# Fitting a minibinder to an abasic site processing protein

How does a small helical protein grip a surface that is both oily and charged? The site on this target, an abasic site processing protein from Candidatus Pelagibacterales, mixes aromatic and aliphatic side chains with lysines, arginines and exposed loop backbone. A binder must cover the nonpolar parts while replacing the water it strips from the polar ones.

Target sequence: MCGRYVIRKPVTSTNKIVHKNEGVDDSENFNAYPTSLLPIIKADENEIILTNFIWGLVPSWSKKMSDFKPLNNARLETVTEKITFKNLLNKNRCVIPASGYYEWKKDENNKKTPQFIYKKDNTNLYFAGLYQKNENLEFTIITREASSELKNIHSRMPVVLEEKDILKYLNTKTDFLTMINNIEPPNLGFHPVSKDVNNPDNNRENLIDQI

Starting binder, 74 residues: SKLEEKFAKLSIEQLEEEGRAYLRQIKKLNKKIEELENSSEWDQDAIDKTFDKLADAYDGYLILLQALEKKKNQ

Predicted starting complex, target first:
Amino acid sequence: MCGRYVIRKPVTSTNKIVHKNEGVDDSENFNAYPTSLLPIIKADENEIILTNFIWGLVPSWSKKMSDFKPLNNARLETVTEKITFKNLLNKNRCVIPASGYYEWKKDENNKKTPQFIYKKDNTNLYFAGLYQKNENLEFTIITREASSELKNIHSRMPVVLEEKDILKYLNTKTDFLTMINNIEPPNLGFHPVSKDVNNPDNNRENLIDQI
Amino acid sequence: SKLEEKFAKLSIEQLEEEGRAYLRQIKKLNKKIEELENSSEWDQDAIDKTFDKLADAYDGYLILLQALEKKKNQ
């Protein structure tokens, strides 16, 4: 499950894709976590918009949002069947720009060490996501079974789009499963990082440094 | 779905009891997530598994609410 990621200069790094910016600045976040207000890319008619949504999708049937933990991920393997998510697939697709993300790997002593995962060419990761507009503006990240390269780190990974596929994914006339099944696997690298990332209040650039 | 078929066979009273059971499970899972997120040792696998159970419980409760609405409209 993707539970933490890194955002670096989201306005500058997405300017080739985005037509309109609704209140996002180039602030960096080296430890983005669920419940945070974070940049996403969505389509509105003929415009591609960069805007801020809360990470964590609360079920639309809930009358008391504070009673129910938000869902920060949606599993690709069941997203078309889950009533919570399936109605969003044809209306409310978004893309989450990231510089990389964290996962926790068991070492030989059964200790869990955080790993920073990134594109080997140092370009943005673009996570496939879903959003909704209820009392809050909310998004969730679509995850899948990890690739063979990443299975040794964690069993799950985000669905990662290439930049060339973003507009096609955001077009809700594109069939969701056909789109996802035709994306190229991302070329990812990883390295261990300090356990300082475990505390979500830490937001320092050195969190991504290899140890 | 199998859950929809199960609920279609239940009475209104049985559906209401199932609903209370779902809400108790959801509350327990929410509390477990809070405990895991506040732990001094970050355990991403336990968090993931608990959120998976929560997502399933949310979906089951929604299916139950739909079944209850159908029976009340008969």
């Amino acid at each position: 499950m993707c539970g933490r990621y890194v955002i670096r200069k989201p306005v500058t790094s997405t300017n080739k894709i985005v037509h309109k910016n609704e209140g996002v600045d180039d602030s960096e976040n080296f430890n983005a976590y669920p419940t945070s207000l974070l940049p996403i890319i969505k389509a509105d008619e003929n415009e591609i918009i960069l805007t801020n949504f809360i990470w964590g999708l609360v079920p639309s049937w809930s009358k008391k949002m504070s009673d129910f933990k938000p869902l920060n991920n949606a599993r690709l393997e069941t997203v078309t069947e889950k009533i919570t998510f399936k109605n969003l697939l044809n209306k409310n697709r978004c893309v989450i720009p990231a510089s990389g993300y964290y996962e926790w790997k068991k070492d030989e002593n059964n200790k869990k060490t955080p790993q920073f995962i990134y594109k080997k060419d140092n370009t943005n990761l673009y996570f496939a996501g879903l959003y909704q507009k209820n009392e809050n503006l909310e998004f969730t990240i679509i995850t899948r079974e990890a690739s063979s390269e990443l299975k040794n780190i964690h069993s799950r990974m985000p669905v990662v789009l290439e930049e060339k596929d973003i507009l096609k994914y955001l077009n809700t006339k594109t069939d969701f499963l056909t789109m996802i099944n035709n994306i190229e696997p991302p070329n990812l690298g990883f390295h261990p990082v300090s356990k300082d990332v475990n505390n979500p209040d830490n937001n320092r650039e050195n969190l991504i440094d290899q140890i | 779905s199998k859950l929809e078929e199960k609920f279609a066979k239940l009475s209104i009273e049985q559906l209401e009891e199932e609903g209370r059971a779902y809400l108790r499970q959801i509350k327990k899972l929410n509390k477990k997530i809070e405990e895991l997120e506040n732990s001094s040792e970050w355990d991403q696998d336990a968090i993931d598994k608990t959120f998976d159970k929560l997502a399933d419980a949310y979906d089951g409760y929604l299916i139950l609410l739909q079944a209850l609405e159908k029976k009340k409209n008969q």

All structures and binding effects here come from computation, and none from measurement. Each mutant is compared with the parent, the best design so far.

## Y58R + D59I

What happens when two neighbors on the binder's helix 3 change character?

Prediction: the mutant ranks far lower, with no reliable binding pose. In the parent, Y58 nestles among target P59, W61, F68 and L71, while D59 hydrogen-bonds to target I83 and T84. Arginine probably suits that nonpolar cluster poorly, and isoleucine's side chain cannot form hydrogen bonds. Either could be responsible.

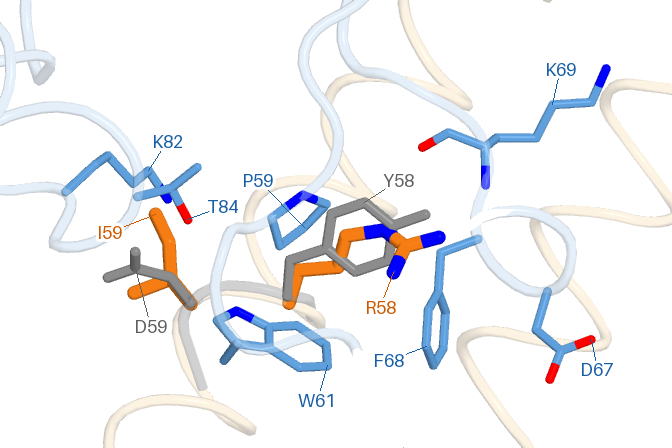
Y58R + D59I laid onto the parent's pose near target W61, F68 and T84, with old side chains gray, new ones orange and target residues blue. The close-ups each come from a single predicted structure, whose polar contacts are dashed; the text follows the consensus of the predictions, so the two can differ.

## E37K + Y58W

What about a larger ring at 58, with a charge reversal in helix 2?

Prediction: this pair scores below the parent. Tryptophan still reaches target W61 and F68, but loses target P59, L71 and tyrosine's hydrogen bond to the K69 backbone. E37K also removes a salt bridge to target K69, although binder E34 forms one instead. Being aromatic may not be enough at 58.

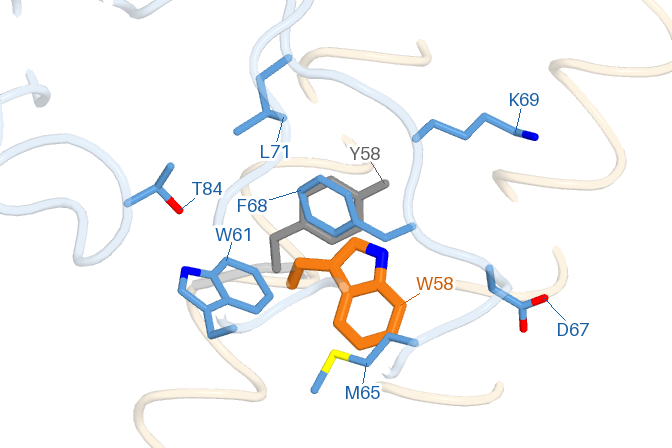
Y58W beside target W61, F68, K69 and L71.

## D48E + I63V

Does helix 3 notice one carbon added and another removed?

Prediction: the ranking is about the same. E48 preserves aspartate's hydrogen bonds to the target's M1 backbone and H154, while V63 only grazes target I83, which isoleucine rested against. Both positions seem to allow a small change in length.

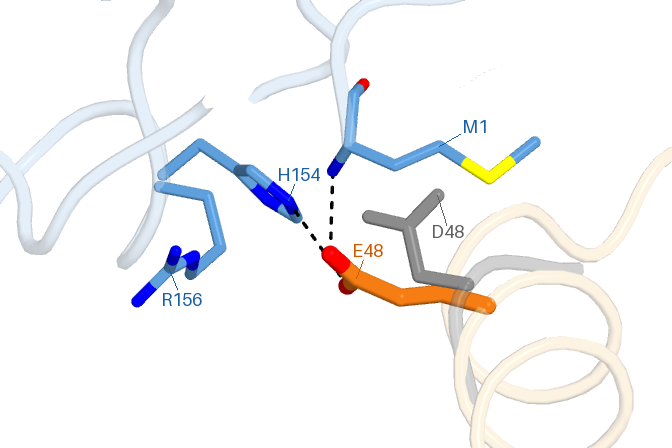
D48E near target M1 and H154.

## F51Y + D59E

And if helix 3 gains a hydroxyl and a longer acid?

Prediction: the mutant ranks higher and becomes the parent. Y51 lies against target M1 as phenylalanine did. E59 keeps aspartate's contacts with target K82 and I83 and its hydrogen bonds to I83 and T84. Glutamate generally favors helices more than aspartate does, but the contacts do not explain the gain.

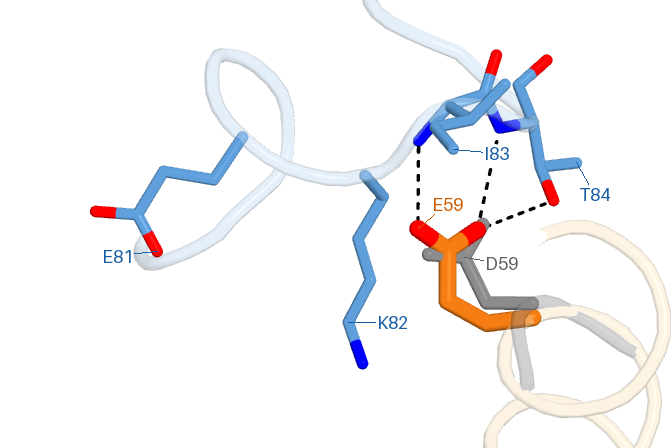
D59E beside target K82, I83 and T84.

## E34Y + Y51Q

Suppose helix 2 gains a ring while helix 3 gives one up?

Prediction: the result is roughly level with the parent. Q51 leaves target M1 and hydrogen-bonds to the backbone of target P70 and N72. Y34 gives up glutamate's salt bridge to target K69, hardly reaching it. A gain and a loss may be cancelling.

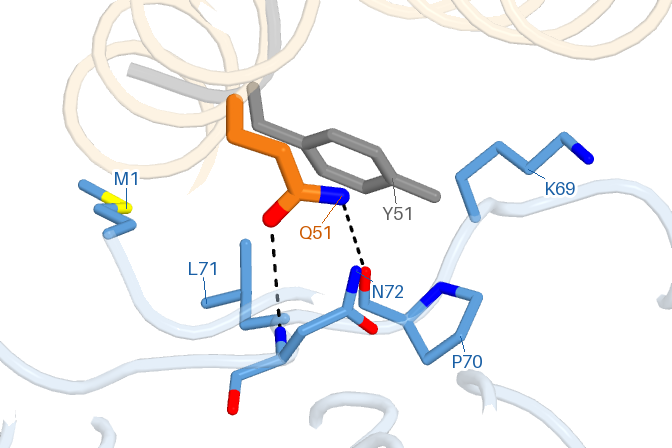
Y51Q near target M1, P70 and N72.

## E59G + L65F

Can helix 3 trade a side chain at 59 for more bulk at 65?

Prediction: it scores below the parent. Glycine offers only a backbone hydrogen bond to target T84, abandoning K82 and I83, and may also loosen the helix. F65 fails to keep leucine's contact with target W61. Farther off, binder W42 and Q44 lose target W104.

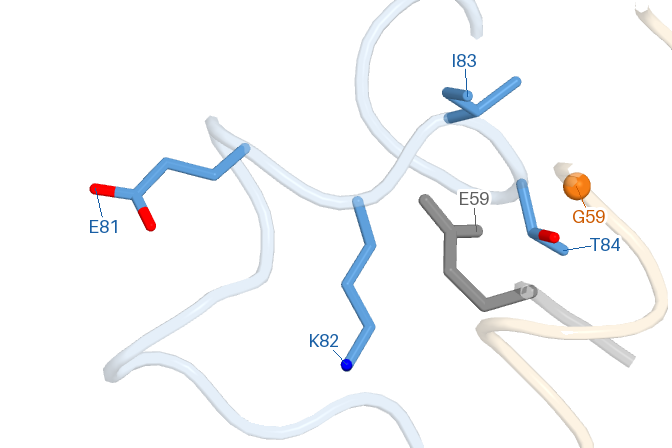
E59G beside target K82, I83 and T84.

## I26Y + Q44A

How do a tyrosine in helix 2 and an alanine early in helix 3 fare?

Prediction: together they rank far lower. I26 touched target W61 and F68, whereas Y26 meets target M65, D67 and F68. A44 still contacts target W104, as glutamine did. Binder N30 loses its hydrogen bond to the target's K69 backbone and gains one to D67, so the ring may be displacing its neighbors.

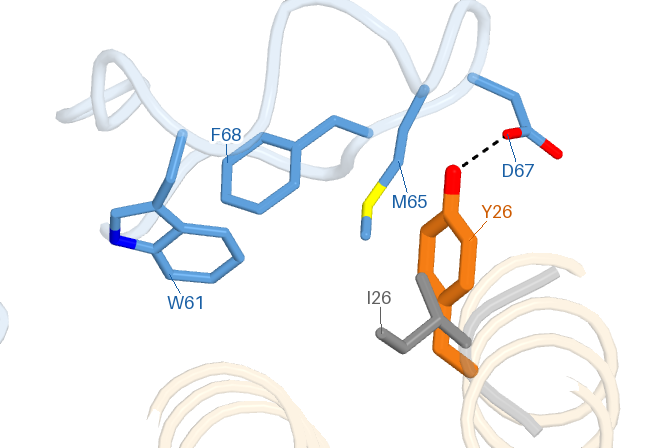
I26Y among target W61, M65, D67 and F68.

## K27R + Y51Q

What does glutamine at 51 do alongside a conservative substitution in helix 2?

Prediction: this mutant scores above the parent and replaces it. Q51 again exchanges contact with target M1 for backbone hydrogen bonds to target P70 and N72, a natural role for an amide. Neither lysine nor arginine at 27 holds a steady target contact. The new bonds are a plausible cause, but Y51Q with E34Y brought no gain, so the credit stays with the pair.

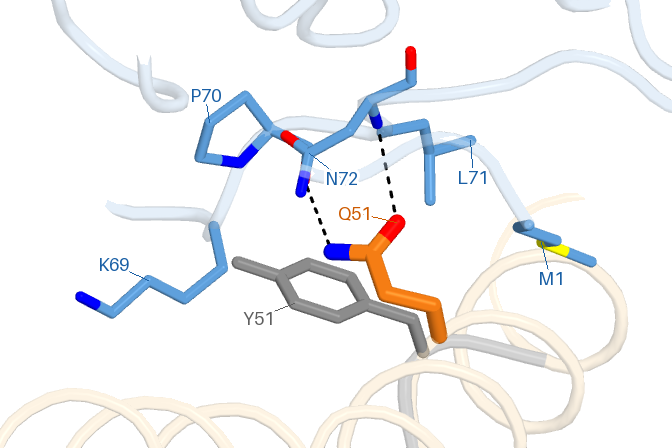
Y51Q near target P70, L71 and N72.

## E34S + A55G

What if one side chain shrinks in each contacting helix?

Prediction: the ranking hardly moves. E34 leaned on target K69, and serine hydrogen-bonds to it instead. G55 only brushes target L71 and K82, where alanine sat against L71. Neither original side chain appears essential.

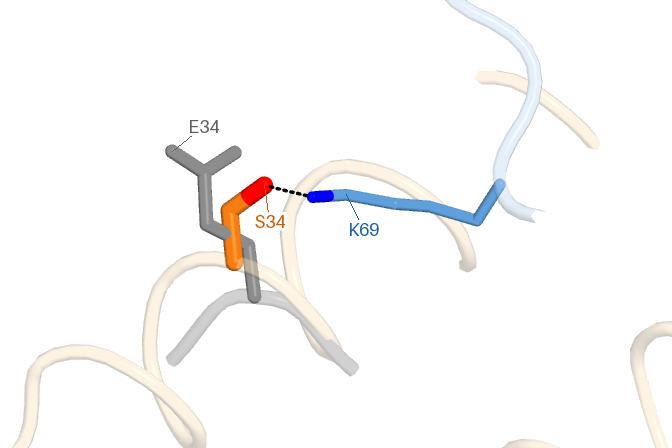
E34S beside target K69.

## N30S + D48S

Can serine stand in for two larger hydrogen-bonding residues?

Prediction: the mutant ties with the parent, more or less. In helix 2, S30 retains asparagine's bond to the target's K69 backbone and adds contact with F68. In helix 3, S48 loses the bonds to target M1 and H154. Those may be dispensable, or offset as binder L23 and I26 reach target W61.

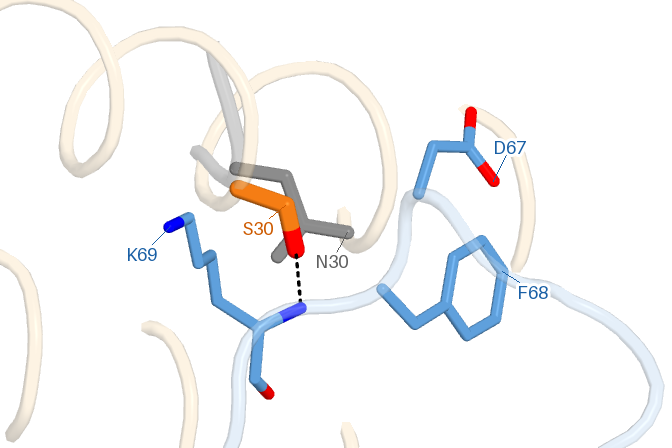
N30S near target F68 and K69.

## N30S + K31R

Does the same serine behave differently with arginine next door?

Prediction: there is again no clear change. S30 keeps the backbone bond to target K69 and touches F68. R31 just skims target D67, while lysine had no steady partner. Position 30 apparently accepts either small polar side chain.

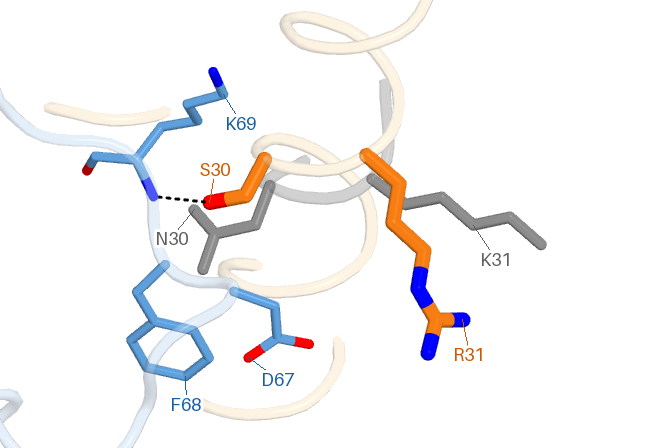
N30S + K31R near target D67, F68 and K69.

## I26T + L62F

What follows from making one aliphatic residue polar and another aromatic?

Prediction: the design falls far below the parent. T26, in helix 2, loses target F68 and scarcely meets M65. F62, in helix 3, keeps target W61 and I83 but loses P59. Binder Q51's backbone partners are lost too, suggesting that a poorer nonpolar fit disturbs distant polar contacts.

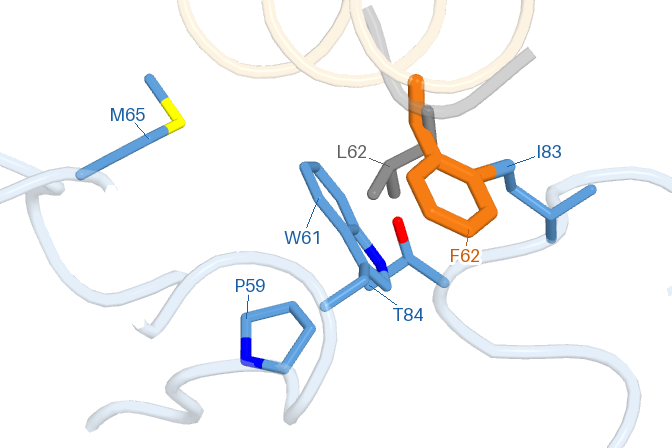
L62F among target P59, W61 and I83.

## I26M + Q51K

How about long, flexible side chains at 26 and 51?

Prediction: the two designs rank about equally. Methionine keeps isoleucine's contact with target F68 and adds W61. K51 replaces glutamine's backbone bonds with a hydrogen bond to target N72. Set beside the tyrosine and threonine mutants, this suggests that 26 prefers an aliphatic, nonpolar side chain.

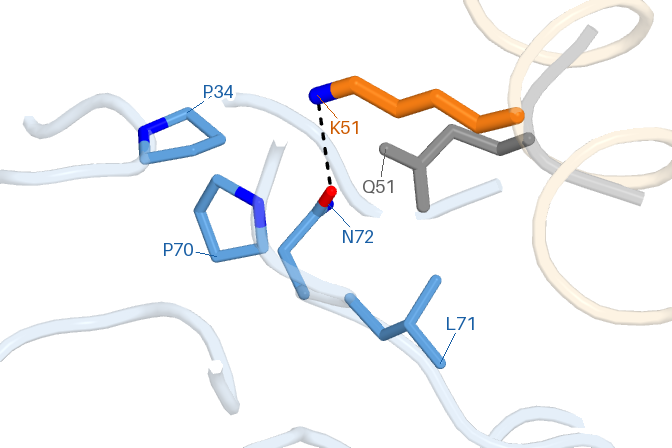
Q51K near target P70 and N72.

## L54F + A55Y

Is there room for two rings in the middle of helix 3?

Prediction: the mutant ranks much lower. Both original residues touched target L71. F54 adds target F68 and K69, and Y55 adds hydrogen bonds to the target's N72 and N73 backbone, but binder Q51 loses its own bonds and L23 leaves target F68. Crowding is a plausible reading: added contacts need not improve the fit.

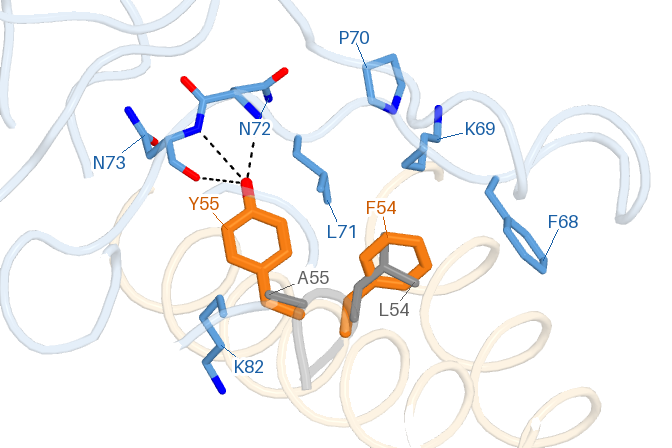
L54F + A55Y around target F68, L71, N72 and N73.

## W42N + D43W

Can the tryptophan in the binder's loop move along one position?

Prediction: this version scores below the parent. N42 retains target W104 and N198 but loses R4, which the indole touched. W43 finds no lasting partner and forfeits aspartate's salt bridge to target K112. Placement seems to matter for the ring, the charge or both.

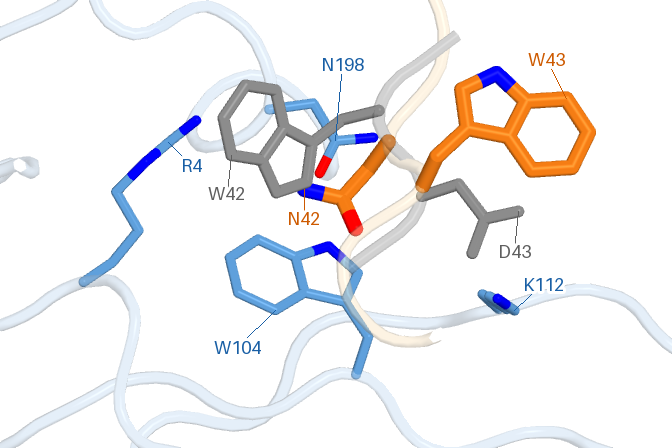
W42N + D43W near target R4, W104, K112 and N198.

## Q44L + D52Y

What if two polar residues in helix 3 become more hydrophobic?

Prediction: the pair ranks far lower. L44 keeps glutamine's contact with target W104 and adds M1. Y52 rests against target R75 but cannot reproduce aspartate's salt bridge, and binder D48 loses its bond to the target's M1 backbone. The lost charge pairing is a likely cost, though Q44 changes too.

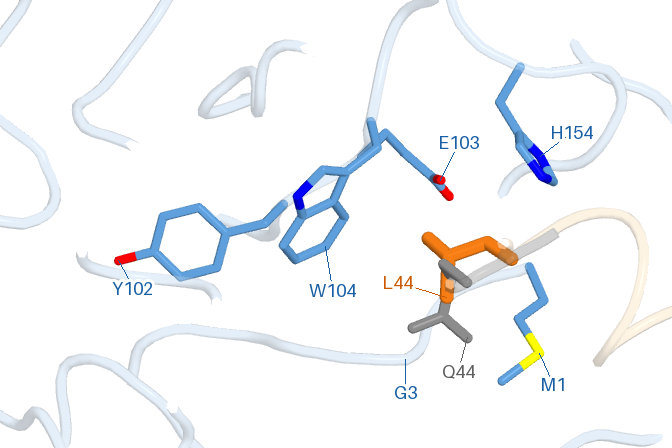
Q44L near target M1 and W104.

## D48N + E59D

What comes of neutralizing one helix 3 acid and shortening another?

Prediction: the mutant scores below the parent. N48 touches target M1 without aspartate's hydrogen bonds to M1 and H154. D59 keeps target K82 and the bond to the I83 backbone, but no longer nestles against I83. Since the D48S mutant lost the same bonds without penalty, suspicion leans toward the shorter acid.

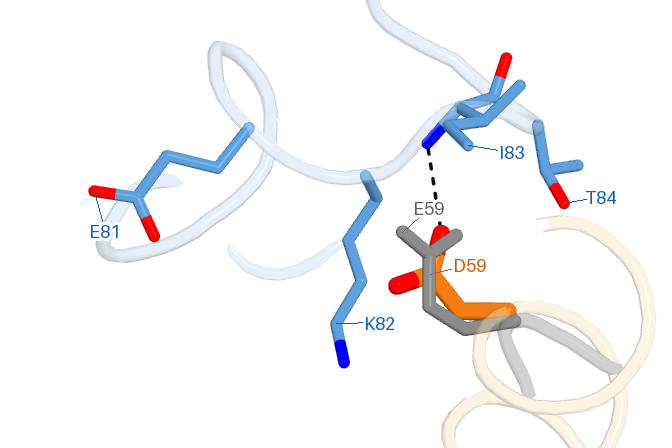
E59D beside target K82 and I83.

## What does this target want?

The best design carries K27R + F51Q + D59E relative to the start. It ranks far higher than the starting binder, with a confidently predicted interface.

Final sequence: SKLEEKFAKLSIEQLEEEGRAYLRQIRKLNKKIEELENSSEWDQDAIDKTQDKLADAYEGYLILLQALEKKKNQ

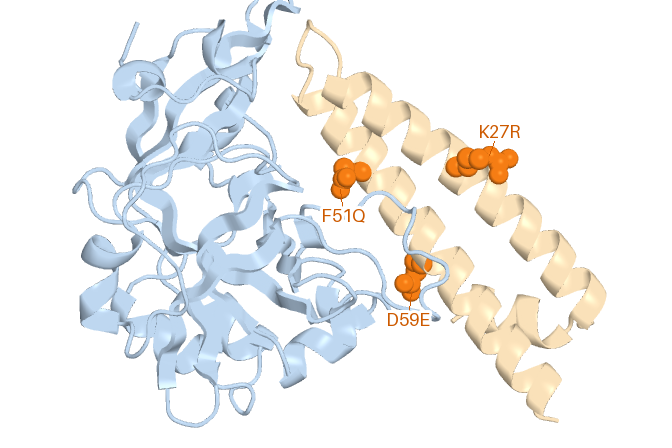
The final complex, target pale blue and binder pale orange, with side chains that differ from the start as orange spheres.

The predictions favor a closely fitted nonpolar center against target P59, W61, F68, L71 and I83. The binder supplies tyrosine at 58, isoleucine or methionine at 26, leucines at 54, 62 and 65, and a small residue at 55. Nearby, they favor side chains that hydrogen-bond to exposed target backbone: asparagine or serine at 30 for K69, glutamine at 51 for P70 and N72, and glutamate at 59 for I83. Lysine also serves at 51.

Around the edge, the favored design pairs binder E37 with target K69, D43 and D45 with K112, D52 with R75, and D56 with K82, while binder W42 covers target R4, W104 and N198. Binder positions 34 and 48 appear more forgiving.

The predictions argue against larger rings in the nonpolar center, threonine at 26, and removing the acids at 37, 43, 52 or 59. Because every mutant carries two substitutions, each of these preferences is an inference from pairs.